The target is the antitoxin subunit of a bacterial toxin-antitoxin system.

Target sequence: MKQQKDYIELLSNELKLLENSVATFVASCEKCKKIGLKKDYNFEELESFDSLTSKFARTSDIFTQKILKTIFFILRENTITFIDKVNLAEKLCLITSADDLIEIRDLRNLIAHEYIPENIIGLFQDIFNLSESLLKSIEMTKTYCLSFFSEK

Starting binder sequence: NEIEREVEIMRERLEDQIDEAEFAADIMRARAKAKKDNKKLKRDLEEAIELLMEMEELMFEAETEKDLEKAMKLLNKLQEKMEKFWEIVEKASK

Here is the predicted structure of the unmutated complex.
Amino acid sequence: MKQQKDYIELLSNELKLLENSVATFVASCEKCKKIGLKKDYNFEELESFDSLTSKFARTSDIFTQKILKTIFFILRENTITFIDKVNLAEKLCLITSADDLIEIRDLRNLIAHEYIPENIIGLFQDIFNLSESLLKSIEMTKTYCLSFFSEK
Amino acid sequence: NEIEREVEIMRERLEDQIDEAEFAADIMRARAKAKKDNKKLKRDLEEAIELLMEMEELMFEAETEKDLEKAMKLLNKLQEKMEKFWEIVEKASK
């Protein structure tokens, strides 16, 4: 019933969402890296890191739950669960590491379900470490997606 | 417009629920690997996976459907399968 071109159009729209989310996430990363990991933060600095956690979760959700999911649907791959998706993505060189994306999902779930004031420095360090893998995986996948938009 | 807003709200809610269902299915698969002799758990996992596949197909069909009334019907069918999915998962966790 649905044409493959309809799914490719969906992917194009999702990539636009991803680009916007990545832009704000990268800006937040740069701001928070200038603040650095410290023992004490003022209110404005805590607000900046709160924004960072929100943008990390949003960017990771768009990438894994929209982009990768739609790509595999277009490829007619039966990637049913998150673990299935990241394992195949690693095999196809769309991401840096399935283990990293699982850690990103676990951190995203922690952000979404809990307020975490006690180990805030650890949370921020985890986001900084995983953000490099997330952003690199996004670039690898965006490069792959160019193959869907090439036409005669 | 009222139906366009209703479709968007329901779509967003069900997307979040599908993400939760995927996580639950990964956990259930891990339990089935640990208890290889539990035929009921293995059968429940297979049924849950099939429901998840059907829900994801319905979501993609709804997201690419231009007729908003048809899109809403697809999302309602998805919600019915989601209820069955959680019944299986809750039963299997006892």

Every structure below is modelled, and whether a swap raises, lowers or preserves binding is likewise computed rather than measured.

What happens in trial 1, when E15→W + E22→Y on the binder's helix 1 and M53→I on its helix 2 are made together in the starting design? The trio is predicted to be strongly deleterious, and the starting design remains the best design so far. Before the swaps, E15 forms a salt bridge with the target's K66, and E22 forms salt bridges with the target's K69 and K85, hydrogen-bonds to Q65 and rests against T81. M53 lies against the target's I80. Afterwards the model finds no reliable placement for the binder, so there are no new contacts to read. One plausible reason is that two negative charges facing lysines are gone, but the trial cannot say which swap does the damage.

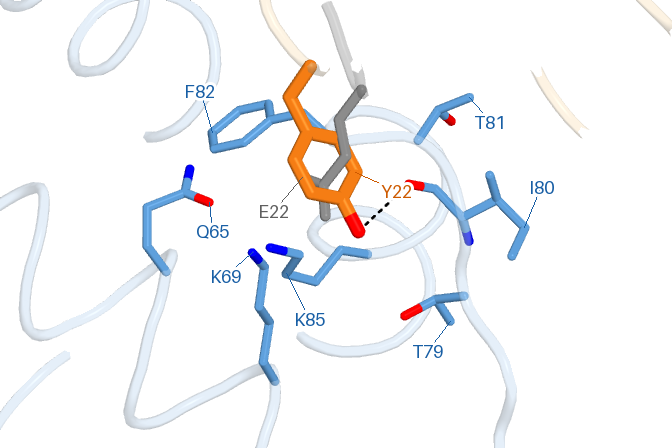
Close-up of E22→Y, with the old side chain in gray, the new one in orange and the target's Q65, K69, I80, T81 and K85 among the residues in blue. In every panel, a dashed line is a polar contact in that particular model; a bond that most other predictions lack is treated as absent in the text.

In trial 2, can position 26 on helix 1 take a large aromatic ring, D26→F? Predicted affinity decreases sharply, and the starting design is kept. D26 uses its side chain to hydrogen-bond to the target's T81 and to the backbone of I83, and it also touches both residues. With F26 the predicted complex loses its definition. Phenylalanine is bulky and its side chain cannot hydrogen-bond, which probably explains the loss, since this swap is made alone.

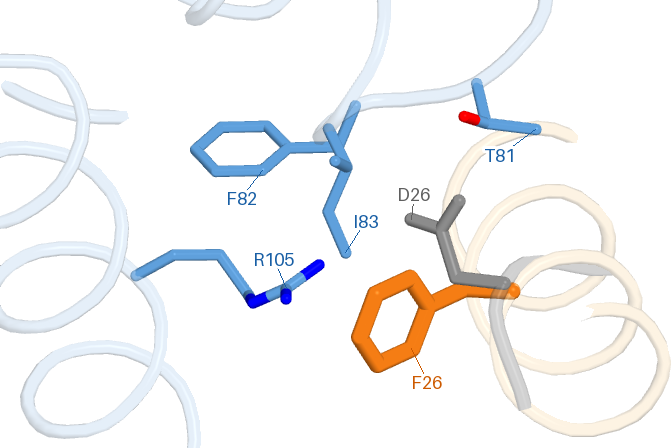
Close-up of D26→F, with the variant laid onto the earlier design's pose, near the target's T81, F82, I83 and R105.

Does it matter in trial 3 if a lysine on helix 3 loses its charge, K70→Q? The swap is predicted to be neutral and is not carried forward. Neither K70 nor Q70 has a lasting contact with the target, so a small effect is unsurprising. The model does drop the hydrogen bond from D26 to the backbone of the target's I83, yet the ranking hardly moves.

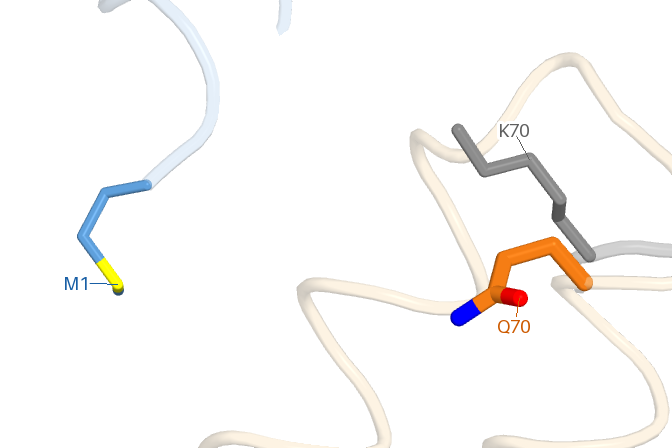
Close-up of K70→Q, drawn with the target's M1.

What does trial 4 show for E63→N on helix 2, where a charged side chain becomes a neutral polar one? This too ranks about level with the best design so far, which stays unchanged. E63 sits near the target's E14, two negative charges side by side. N63 removes that clash of charge and rests on the target's L10 instead. Perhaps the original repulsion is weak, because relieving it brings no predicted gain.

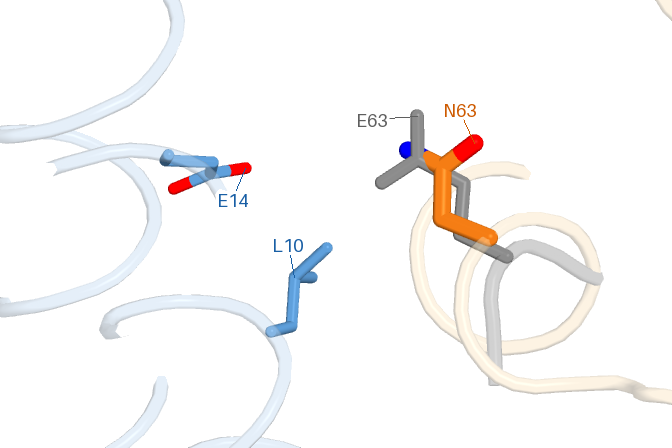
Close-up of E63→N beside the target's L10 and E14.

One residue further along helix 2, how does the design respond in trial 5 to T64→I? It ranks far higher, and with I64 it becomes the best design so far. T64 already touches the target's D6 and Y7; I64 keeps both and reaches Q3 as well. Isoleucine is larger and more water-repelling than threonine, so the likely benefit is a fuller greasy contact, most naturally with the ring of Y7.

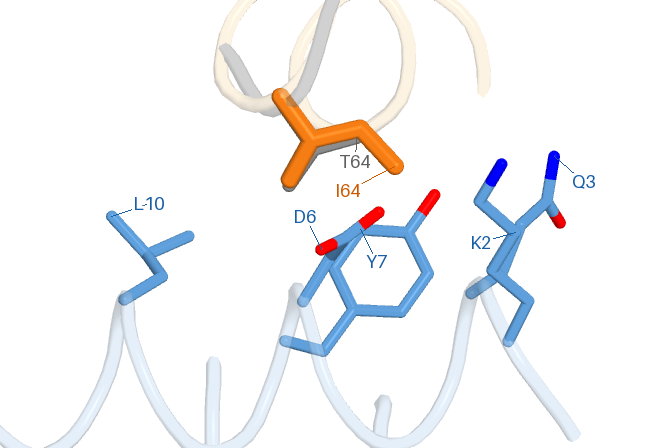
Close-up of T64→I, with the target's Q3, D6, Y7 and L10 among the residues drawn.

With I64 in place, what do three helix 1 swaps do together in trial 6: D19→N + E22→K + F23→W? The combination is expected to reduce affinity severely, so none of the three is kept. D19 pairs with the target's K69 and hydrogen-bonds to Q65, E22 pairs with K69 and K85, and F23 lies against R105. The variant has no dependable predicted pose. N19 gives up a negative charge and K22 reverses one, placing a positive side chain where the target is already positive. That is a reasonable suspect, though the trio does not separate the effects.

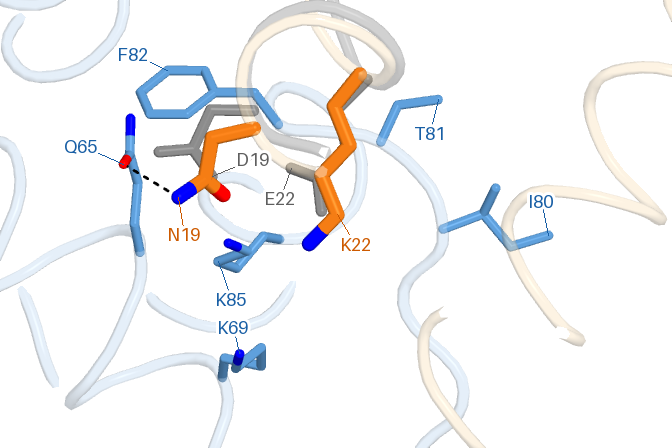
Close-up of E22→K and D19→N near the target's Q65, K69, I80, T81, F82 and K85.

Is the charge at position 57 on helix 2 important? Trial 7 reverses it with E57→R. The swap is predicted to be neutral, and the best design so far keeps E57. Both side chains only graze the target's F73, and neither forms a salt bridge. With so little contact on either side of the swap, even a full change of charge appears to matter little here.

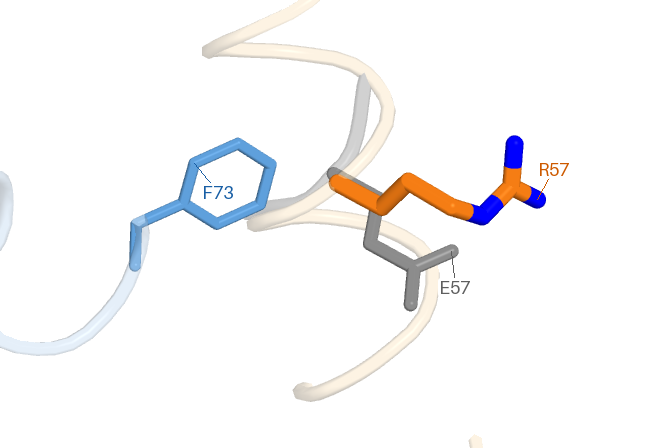
Close-up of E57→R beside the target's F73.

Trial 8 returns to position 64 with I64→L. Would another greasy side chain of the same size serve as well? It ranks lower, and I64 stays. L64 still touches the target's D6 and Y7, but it exchanges Q3 for L10. Elsewhere, E56 gains a salt bridge with the target's K69, which does not rescue the ranking. As the two side chains differ in shape rather than in size or greasiness, shape is the likely issue; the contact list alone does not settle it.

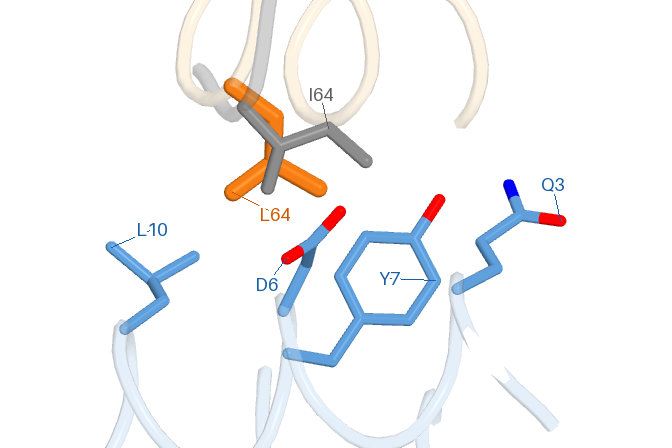
Close-up of I64→L among the target's Q3, D6, Y7 and L10.

What follows in trial 9 from combining F23→H on helix 1 with I49→W + F60→M on helix 2? The three together are predicted to be strongly deleterious, and all are left out. H23 loses the contact F23 has with the target's R105. W49 keeps I80 and adds T81, while M60 keeps Y7, K69, T70 and F73 but gives up L10, which I64 now touches. Losses also appear at unswapped positions: D19 and E22 both lose their salt bridges with K69, and D26 loses its hydrogen bond to the backbone of I83. The weakened charge pairing may contribute, but no single swap can be blamed.

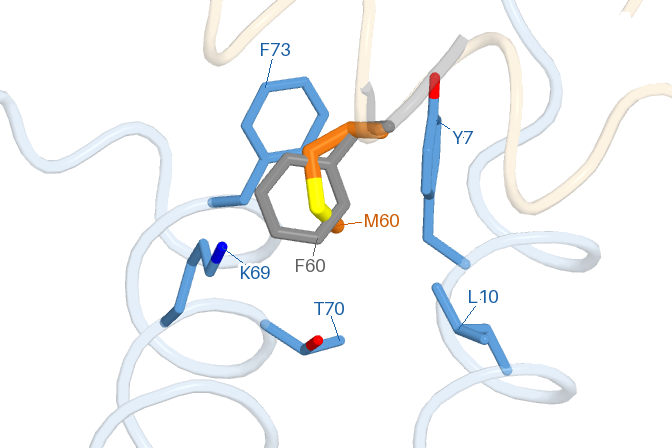
Close-up of F60→M beside the target's Y7, L10, K69, T70 and F73.

How does F23→W fare by itself in trial 10? It is predicted to be beneficial, and W23 joins I64 in the best design so far. F23 touches only the target's R105; W23 holds that contact and adds F82. The wider aromatic surface is a likely reason. The result also informs trial 6, which contains this same swap on the same background: its failure must come from D19→N, E22→K or the way the swaps combine.

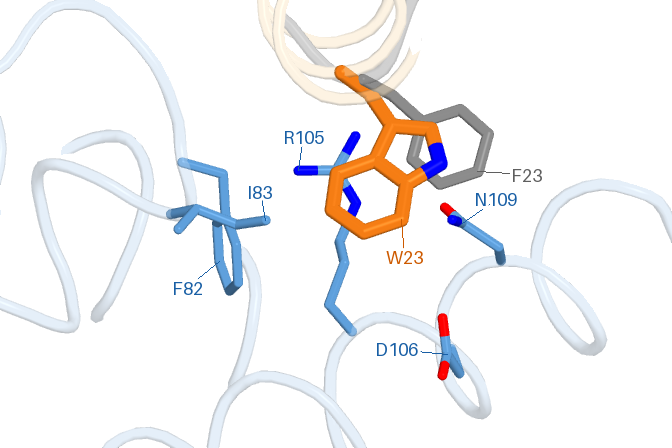
Close-up of F23→W, with the target's F82, I83, R105, D106 and N109.

Can acidic positions be reshaped in trial 11, with E15→F + E22→D on helix 1 and E61→D on helix 2? The set ranks far lower, and the best design so far is unchanged. F15 lies against the target's Q65 and K66 but cannot keep E15's salt bridge with K66. D22, one carbon shorter than E22, still pairs with K69 but loses K85 and the contact with I80. D61 gains a hydrogen bond to Y7, and E56 picks up a salt bridge with K85. These gains evidently do not compensate; losing charge pairs at 15 and 22 may be why, although the swaps are not tested apart.

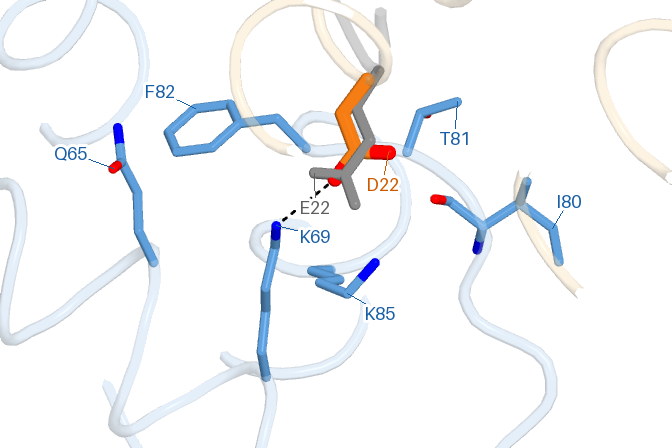
Close-up of E22→D near the target's Q65, K69, I80, T81, F82 and K85.

And F60→M on helix 2, seen earlier in a group, what does it do alone in trial 12? Predicted affinity decreases, so F60 remains. M60 keeps the target's Y7, K69, T70 and F73 and loses L10, which I64 takes up. On helix 1, E22 trades its salt bridge with K69 for a hydrogen bond to the backbone of F82, and the backbone of D19 loses its hydrogen bond to R105. Methionine has no aromatic ring to set against Y7 and F73, a probable part of the cost.

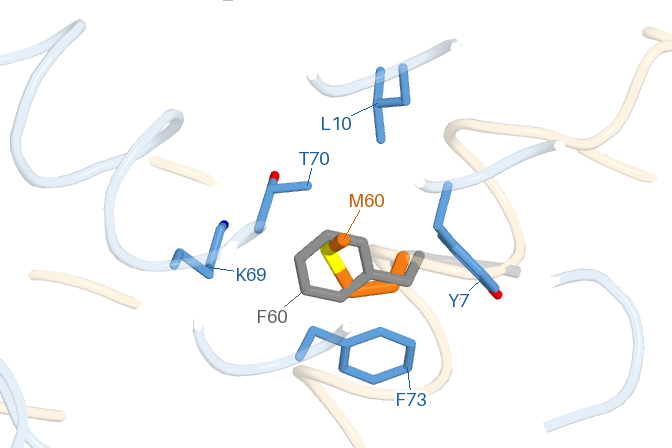
Close-up of F60→M among the target's Y7, L10, K69, T70 and F73.

Does the same swap behave differently in company? Trial 13 pairs F60→M with D19→G on helix 1 and E56→D on helix 2. This trio is expected to enhance affinity, and G19, D56 and M60 all enter the best design so far. M60 makes the same contacts as in trial 12. G19 has no side chain to pair with the target's K69, but its backbone still hydrogen-bonds to R105. D56 now forms a salt bridge with K69, where E56 barely reaches it. D16 also ends up near the target's D61, an unfavorable pairing of like charges. Since F60→M alone ranks lower, the gain must depend on D19→G, E56→D or the combination, perhaps through D56 taking over the pairing with K69.

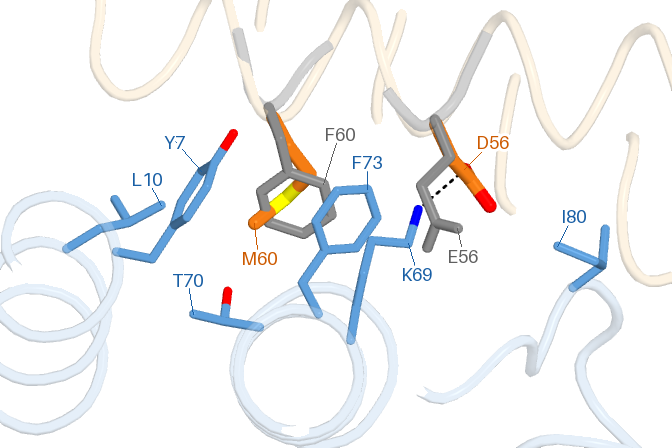
Close-up of F60→M and E56→D, with the target's Y7, L10, K69, T70, F73 and I80.

What if the positive charge at position 29 on helix 1 is replaced by a small greasy side chain, R29→V, in trial 14? The predicted ranking stays about the same, and R29 is retained. R29 forms a salt bridge with the target's D84, while V29 has no lasting contact. E22 gains a hydrogen bond to Q65, which might offset some of the loss. Either way, the R29 salt bridge seems to add little.

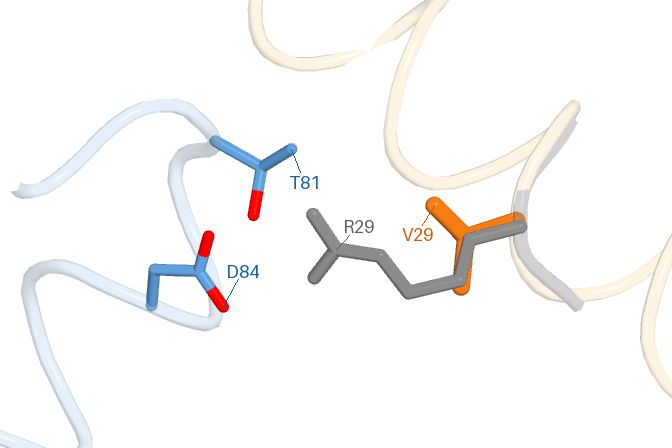
Close-up of R29→V beside the target's T81 and D84.

How does the design take R11→W + E22→R on helix 1 together with E57→Q on helix 2 in trial 15? The combination is predicted to be strongly deleterious, and none of it is kept. W11 rests on the target's K66, where R11 had placed one positive charge near another. R22 gives up both salt bridges, with K69 and K85, and sits close to K85 with a matching charge; its side chain hydrogen-bonds to the backbone of I80. Q57 only skims Y7 and F73, and D56 loses its salt bridge with K69. The reversed charge at 22 is a likely contributor, though not an isolated one.

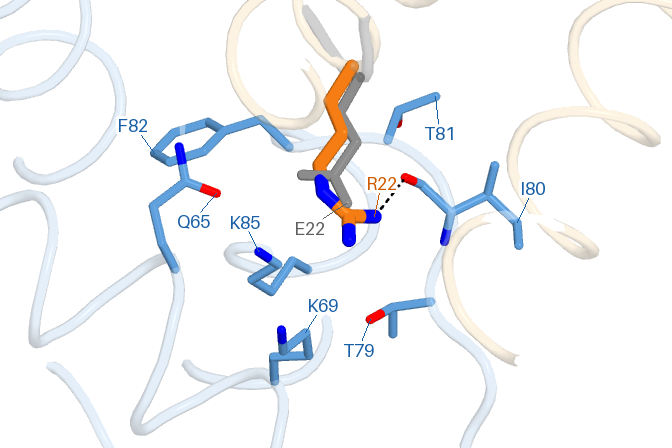
Close-up of E22→R near the target's Q65, K69, I80, T81, F82 and K85.

The overall best is therefore the design from trial 13, carrying T64→I + F23→W + D19→G + E56→D + F60→M. It is predicted to rank far above the starting design.

Final binder sequence: NEIEREVEIMRERLEDQIGEAEWAADIMRARAKAKKDNKKLKRDLEEAIELLMEMDELMMEAEIEKDLEKAMKLLNKLQEKMEKFWEIVEKASK

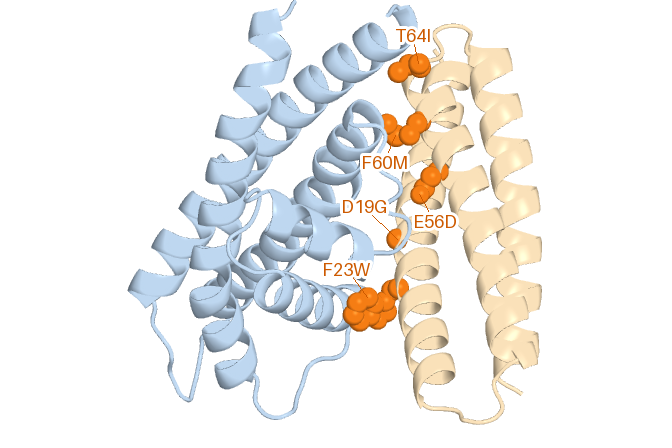
The whole final complex, with the target in pale blue, the binder in pale orange and the side chains that differ from the start as orange spheres.

What does this target want from a binder? The predictions favor acidic side chains on helix 1 facing its lysines: E15 toward K66, and E22 toward K69 and K85. Every trial that replaces E22, whether with Y, K, D or R, ranks far lower, but always alongside other swaps, so its importance is strongly suggested rather than isolated. The same caution applies to E15. D26 has clearer support: it hydrogen-bonds around T81 and I83, and a bulky ring there fails alone.

Greasy contacts matter too. Position 64 favors isoleucine over both threonine and leucine, against D6 and Y7. Position 23 favors a broad aromatic, with tryptophan reaching F82 and R105. At position 60, phenylalanine is predicted to beat methionine when swapped alone, yet methionine belongs to the winning trio with G19 and D56, so the best choice depends on its neighbors; F60 alongside G19 and D56 remains untested. An acid at 56 that reaches K69 looks helpful, without separate proof.

Positions 29, 57, 63 and 70 tolerate the single swaps tried and are expected to offer little leverage. What to avoid, on these predictions, is placing positive charge near K69 and K85, giving up the acids that face the lysines, or filling D26's place with bulk.